Substitutions in a nanobody against a Neorhizobium plasmid stabilization protein

An arginine, with a charged tip for salt bridges and a long stem for nonpolar contact, stood at the middle of a helical site on the target, a plasmid stabilization system protein from Neorhizobium. A largely polar stretch preceded it, and two prolines and a hydrophobic patch followed.

Target sequence: MKVVITDEALSDISSITKFIRKDNPPRAISFALELREACRQLGNAPGAFAALSDYPESGIRRRPYGNYVILYRIGGATVEILHIFHGAQDYESALFPKE

Starting nanobody: QVQLVESGGGLVQPGGSLRLSCAASGFTSEVFSKALMGWFRQAPGQGLEAVAAITVGDGRTYYADSVKGRFTISRDNSKNTLYLQMNSLRAEDTAVYYCAALVEDEERPRIVDPYWGQGTLVTVSS

Modelled complex:
């Protein structure tokens, strides 16, 4: 299944790598490669990870990866990578704000 | 189209030297000079190990403890080429070596494009 990384997810990767490279430039490179591979692998097993427990109707699934979470959705013939957040963030409130 | 092509690998005896090159095609010299670049290696049955990296701007270098004092990373922005000088080679340096680059557009700092080379094999054997 084709994997599409959204502009929002690309921005998330950029922010993560800029944070890492301040103290560990080799790790910034390797982590960017790992994140992109983890995203690509979702095309091979898009149903392998659980949906958001509080918002199962959203169709959004999460893949834990180290201290981060890859948020994605299966749409037709594609897997969309929506965001990559730090696991300590309250990303569900950010994705589903109250009125 | 952007590509990274490693070369300079081969068979060498312990204590020998090799210089690896990573030619970046499809980069302008300006884009190349803004790339965070590094060398990584993977020995048979092992995970990927960071070997060395060189930063944008100030040119800071980073080395794995296993290669410090033996390996030197450098870049030539006029040739869009990254180098790894490997001296005092040991059997444990045997691996496929990869060049990688993390490019950020300063005008669009939210875009990150890590590039992956095809690798060059280094074999250190008696």
């Amino acid at each position: 299944m084709k994997v599409v990384i959204t502009d929002e997810a690309l921005s998330d990767i950029s922010s993560i790598t800029k944070f890492i490279r301040k103290d560990n430039p080799p790790r910034a490179i390797s982590f960017a490669l790992e994140l992109r591979e983890a995203c690509r692998q979702l095309g091979n097993a898009p149903g392998a990870f659980a949906a958001l427990s509080d918002y199962p109707e959203s169709g959004i699934r999460r893949r834990p990866y180290g201290n981060y979470v890859i948020l994605y959705r299966i749409g037709g013939a594609t897997v969309e990578i929506l965001h990559i957040f730090h696991g300590a963030q309250d990303y569900e409130s950010a994705l589903f704000p109250k009125e | 189209q952007v590509q990274l092509v490693e070369s300079g690998g081969g068979l060498v005896q312990p204590g020998g030297s090799l210089r690896l090159s990573c030619a970046a095609s499809g980069f302008t010299s300006e884009v190349f000079s803004k790339a965070l670049m590094g060398w990584f290696r993977q020995a048979p049955g092992q995970g990927l190990e960071a070997v060395a990296a060189i930063t944008v701007g100030d040119g800071r270098t980073y080395y794995a403890d296993s290669v410090k004092g033996r390996f030197t990373i450098s870049r030539d922005n006029s040739k869009n080429t990254l180098y790894l000088q490997m001296n005092s080679l040991r059997a444990e340096d045997t691996a496929v070596y990869y060049c990688a680059a993390l490019v950020e557009d300063e005008e669009r700092p939210r875009i990150v494009d890590p590039y992956w080379g095809q690798g060059t094999l280094v074999t250190v054997s008696s």

All structures here were predicted, and every change in binding was computed from them rather than measured. Residues are numbered sequentially along each chain, not by an antibody scheme. Each mutant was made from the reference, the best nanobody up to that point, and compared with it.

1. L102F, in CDR3, was predicted to be strongly deleterious. The leucine had rested against target T17, A28 and I29, near the centre of the site. With phenylalanine, no reliable complex emerged, so there were no new contacts to show why the ring fared badly.

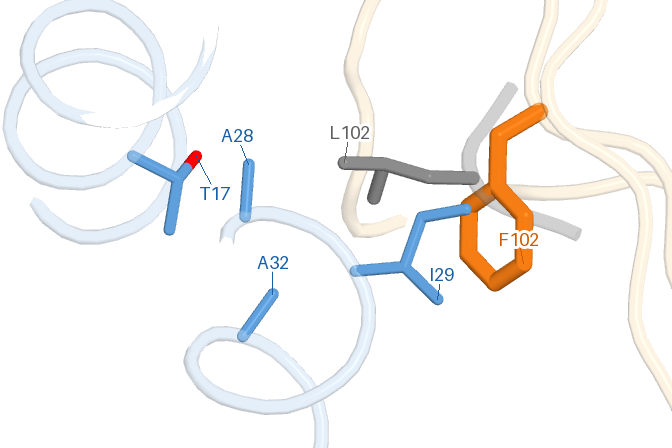
L102F beside target T17, A28, I29 and A32, with the old side chain gray, the new one orange and target residues blue. Throughout, dashed lines are the polar contacts of just the one model drawn; the description keeps to bonds found in a majority of the models.

2. Y62R, in CDR2, was predicted to be harmful. The tyrosine had covered target P25 and P26. Arginine kept both contacts and added a hydrogen bond to the backbone of target D23, while binder A53 reached P25. These gains did not explain the result, though an aromatic face may suit proline rings better than a flexible, charged chain does.

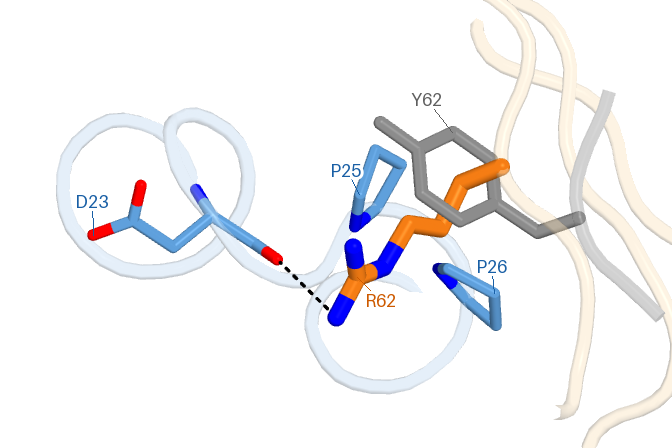
Y62R with target D23, P25 and P26.

3. L36V+Y62L was predicted to be very harmful. Binder L36, in CDR1, had spanned target R21, P25 and I29, and Y62 had met the proline pair. The mutant could not be placed with confidence. Shrinking both side chains may have loosened the fit around P25, but their effects were not separated.

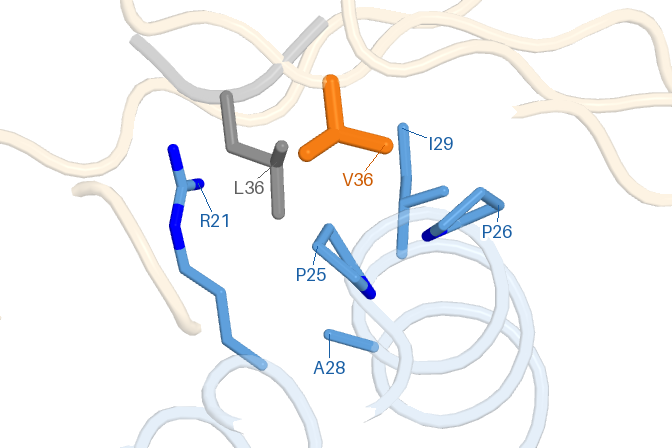
L36V with target R21, P25, P26, A28 and I29.

4. For L102Y, the prediction was strongly deleterious. Tyrosine replaced the leucine lying against target T17, A28 and I29, and the binding geometry became uncertain. Adding a hydroxyl to the ring evidently did not rescue what phenylalanine had lost.

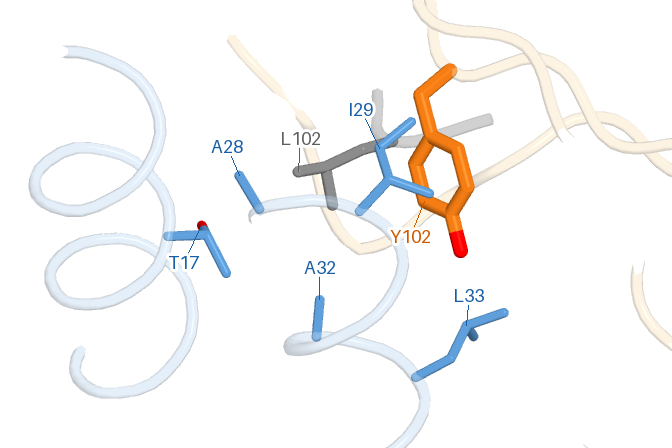
L102Y with target T17, A28, I29, A32 and L33.

5. R60K+A100D+R110G was predicted to be deleterious. All three original residues had only grazed the target: R60 near R21, K22 and P25, A100 near I29 and L33, and R110 near D7, L10, S11 and S14. No dependable pose was found. An aspartate beside hydrophobic residues could have been costly, as could glycine's flexibility in CDR3, but neither was tested alone.

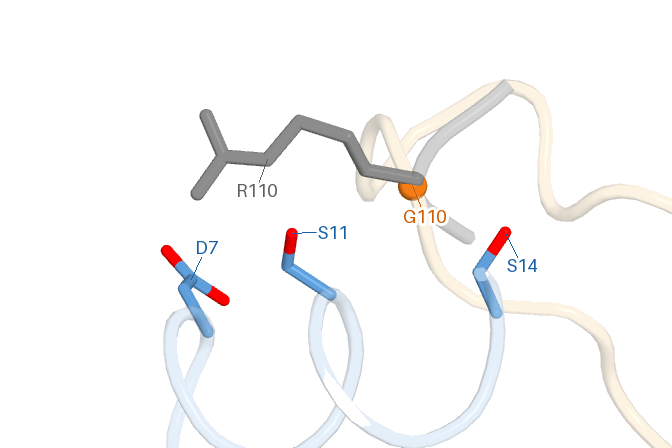
R110G, with the mutant laid onto the earlier design's pose, near target D7, S11 and S14.

6. P114L, in CDR3, was predicted to be beneficial, and this mutant became the reference. Leucine met the same target residues as proline: A32, L33 and R36. Nearby, binder I111 gained contact with target S11, and binder V112 gained a backbone hydrogen bond to S14 and contact with K18. Leucine probably filled the nonpolar surface better, or removing proline's constraint let the loop settle against the helix.

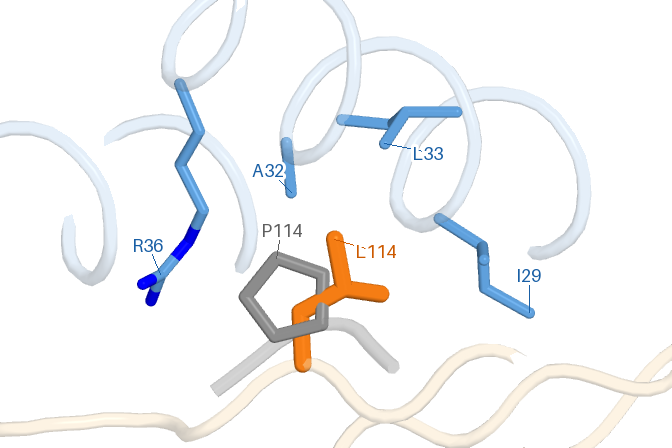
P114L with target I29, A32, L33 and R36.

7. R108E+R110H+L114K was predicted to be severely harmful. Binder R108 had formed a salt bridge with target D7, R110 had brushed S11, S14 and K18, and L114 had covered A32, L33 and R36. None of the replacements held a lasting contact. The nanobody shifted, its E104 reaching target K18 while its T55 and I111 lost their packing. Charge repulsion was a plausible cause, since glutamate replaced the partner of an aspartate and lysine the neighbour of an arginine.

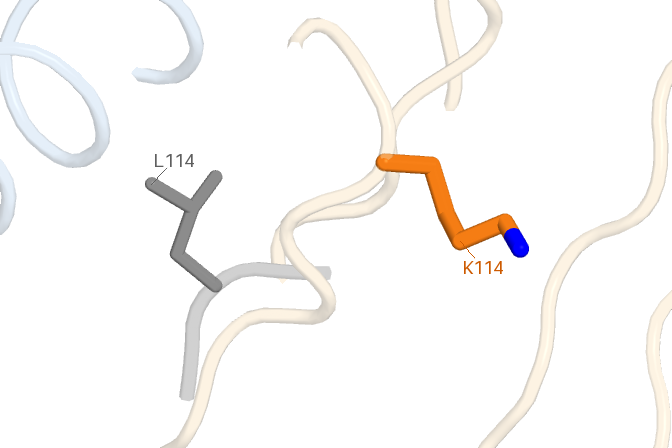
L114K, with the old binder laid onto the new pose and no target residue close enough to draw.

8. The CDR3 combination P109W+R110N+I111V was predicted to be harmful. Tryptophan lost proline's faint contact with target K18, whereas asparagine turned a marginal position into a hydrogen-bond partner of target S11 and S15. Isoleucine had leaned on target L10 and S11, but valine only skimmed S11 and S14. The new polar bonds may not have repaid the lost packing.

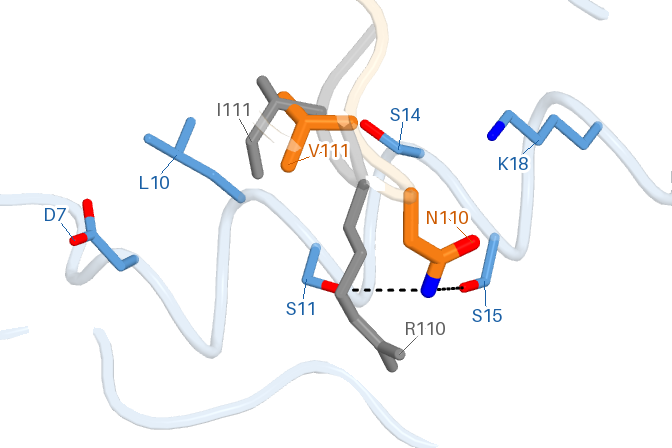
R110N+I111V with target D7, L10, S11, S14, S15 and K18.

9. L102W was predicted to be neutral and was not kept. Leucine had contacted target A28 and I29 in this reference; tryptophan lay against T17, K18, R21 and I29 and hydrogen-bonded to T17. Binder E104 gained contact with target K18 but lost its salt bridge to R21, and binder T55 left P25, so gains and losses may have cancelled. Because the largest ring was tolerated, bulk alone could not explain the phenylalanine and tyrosine results, although those mutants also lacked P114L.

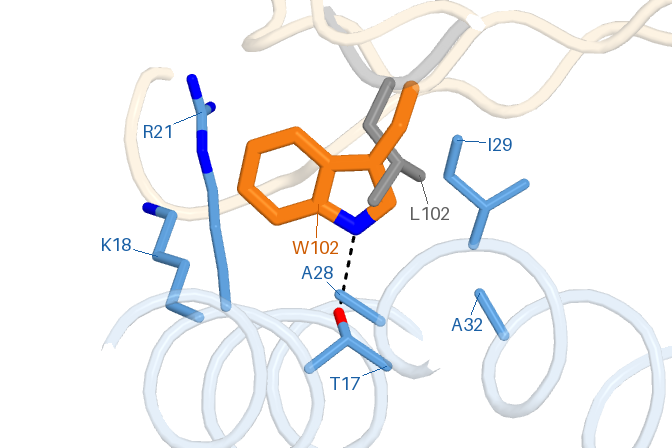
L102W with target T17, K18, R21, A28, I29 and A32.

10. T55E+Y62L, in CDR2, was predicted to be helpful, and both substitutions entered the reference. Threonine had touched target P25; glutamate instead formed a salt bridge with target R21, which lost its bridge to binder E104 and gained a hydrogen bond to the backbone of binder K34. Leucine retained tyrosine's contacts with both prolines. The new arrangement around R21 was a likely source of the gain, but T55E was never tested alone.

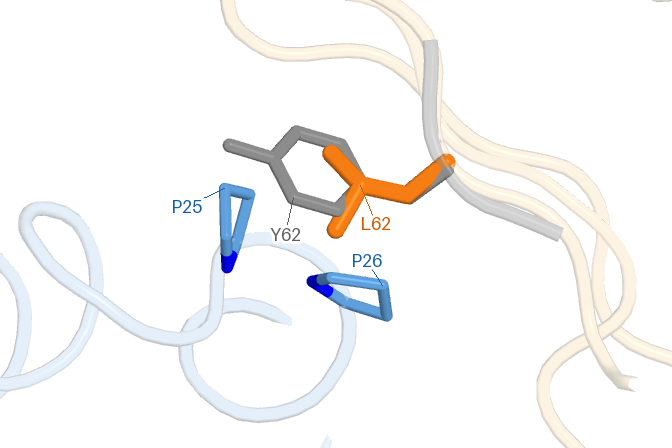
Y62L with target P25 and P26.

11. G38S+R110H was predicted to be harmless, and the reference stood. Serine, like glycine, sat just within reach of target I29, and histidine kept arginine's slight contacts with S11, S14 and K18. Elsewhere, binder A50, A100 and V112 gained packing, while L102 lost target A28 and L114 lost R36. Both substituted positions seemed to accept these changes because neither engaged the target closely.

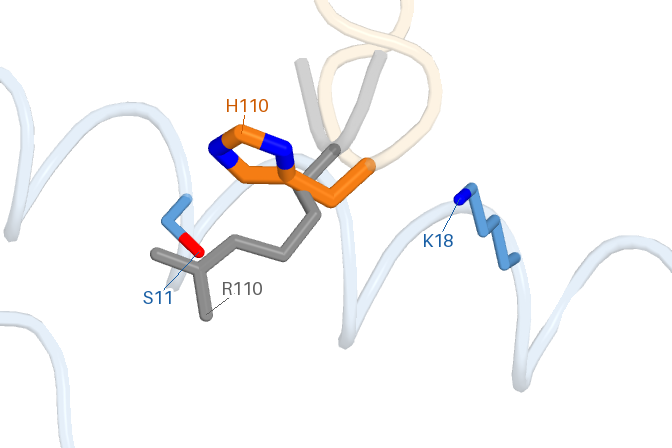
R110H with target S11 and K18.

12. L36E+G38V+I111S was predicted to be highly deleterious. Binder L36 had contacted target R21, P25 and I29, G38 had bordered I29, and I111 had met L10 and S11. The mutant gave no trustworthy complex. Making two hydrophobic contact residues polar probably hurt, and valine may have crowded the space beside I29.

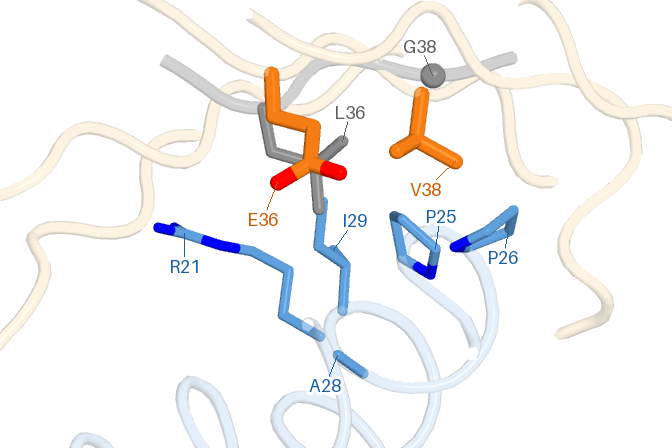
L36E+G38V with target R21, P25, P26, A28 and I29.

13. The prediction for L36V+G38Y was very harmful. Both original residues had faced target I29, with L36 also reaching R21 and P25, and the mutant's placement was unresolved. Valine may have been too short, or tyrosine too large for a glycine's space. Every mutant lacking L36 fared badly, although each carried other substitutions.

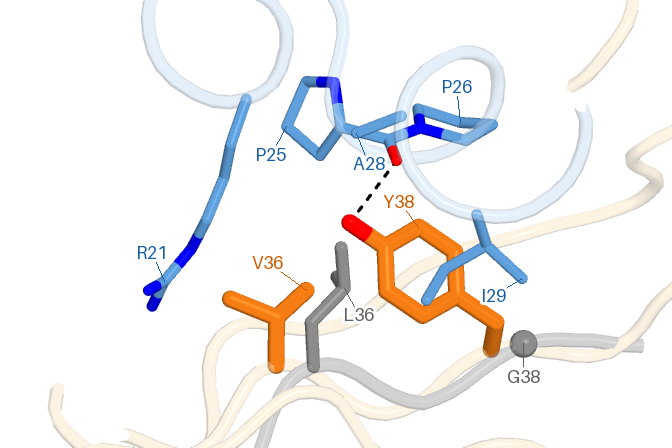
L36V+G38Y with target R21, P25, P26, A28 and I29.

14. L62Y+V103A+D113N was predicted to be beneficial and became the reference. The restored tyrosine covered target P25 and P26, as leucine had. Position 103 made no stable contact before or after, and N113 lost aspartate's faint contact with target R36. A backbone hydrogen bond to R36 passed from binder V112 to L114, while binder L102 lost target T17 and V112 lost K18. Aromatic packing on the prolines or an adjustment of CDR3 could have helped; the contacts did not settle which.

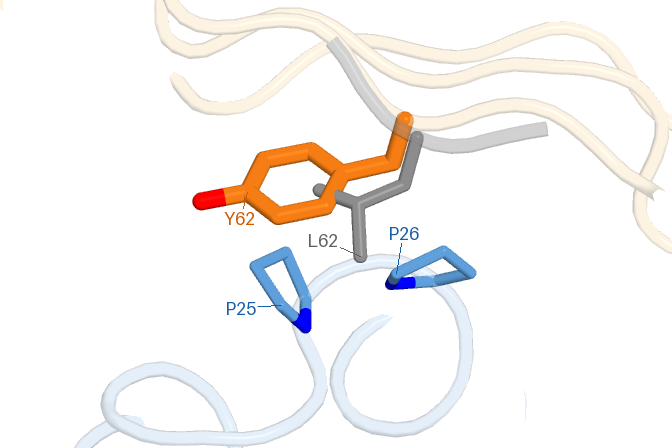
L62Y with target P25 and P26.

15. K34N, in CDR1, was predicted to be neutral and was not carried forward. Both residues hydrogen-bonded to target R21 through their backbone, which presumably explained why exchanging the side chain mattered little.

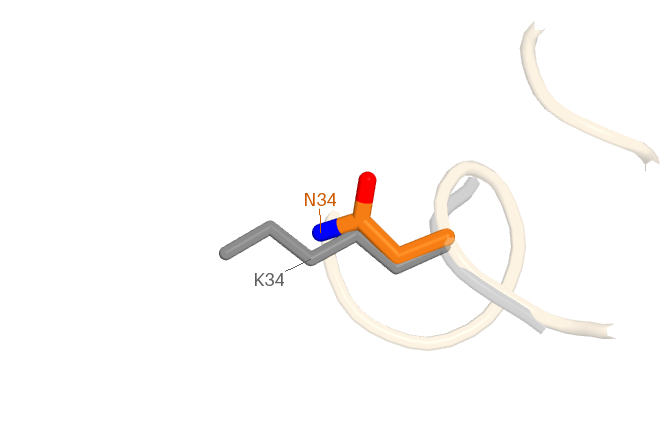
K34N, with no target residue close enough to draw.

16. M37L, also in CDR1, was predicted to be harmless, leaving the reference unchanged. Methionine and leucine each made only glancing contact with target I29, consistent with a conservative exchange that left the interface undisturbed.

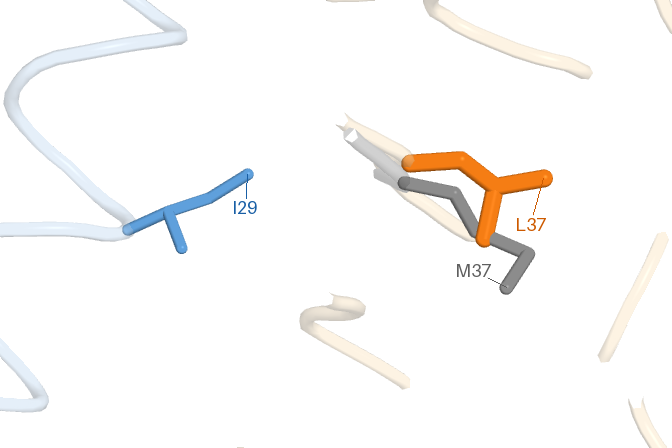
M37L with target I29.

The best design overall was mutant 14, which differed from the start by T55E+V103A+D113N+P114L and was predicted to bind far better, with a confidently modelled interface.

Final nanobody: QVQLVESGGGLVQPGGSLRLSCAASGFTSEVFSKALMGWFRQAPGQGLEAVAAIEVGDGRTYYADSVKGRFTISRDNSKNTLYLQMNSLRAEDTAVYYCAALAEDEERPRIVNLYWGQGTLVTVSS

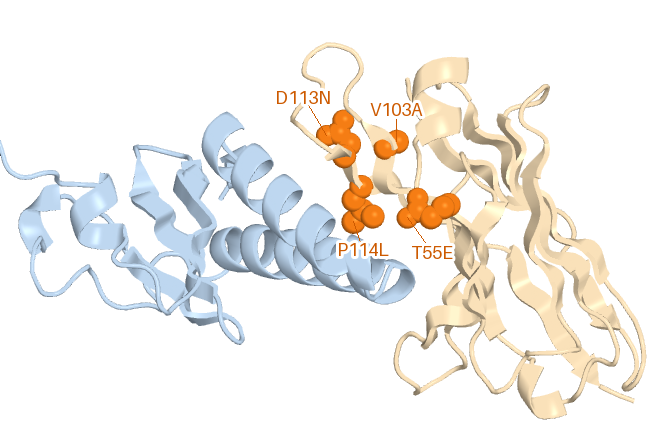
The whole final complex, with the target pale blue, the binder pale orange and side chains that differ from the start as orange spheres.

The predictions favored a binder that covered the target's nonpolar surface with hydrophobic side chains. Leucine served at 36 against target R21, P25 and I29, at 102 against A28 and I29, and at 114 against A32, L33 and R36, where it gave the only gain traced to a single substitution. Tyrosine at 62 covered the proline pair, isoleucine at 111 met L10 and S11, and framework F40 and W116 met I29 and L33. Around this core, the favored designs supplied complementary charges, glutamate at 55 for target R21 and arginine at 108 for target D7, along with backbone hydrogen bonds from positions 34, 112 and 114.

Modest changes at binder positions 34, 37, 38 and 110 were tolerated, as was tryptophan at 102. The predictions argued directly against phenylalanine or tyrosine at 102 and arginine at 62. On the less certain evidence of combined substitutions, they also disfavored shorter or polar residues at 36 and 111, bulk at 38, charge at 100 or 114, and a reversed charge at 108.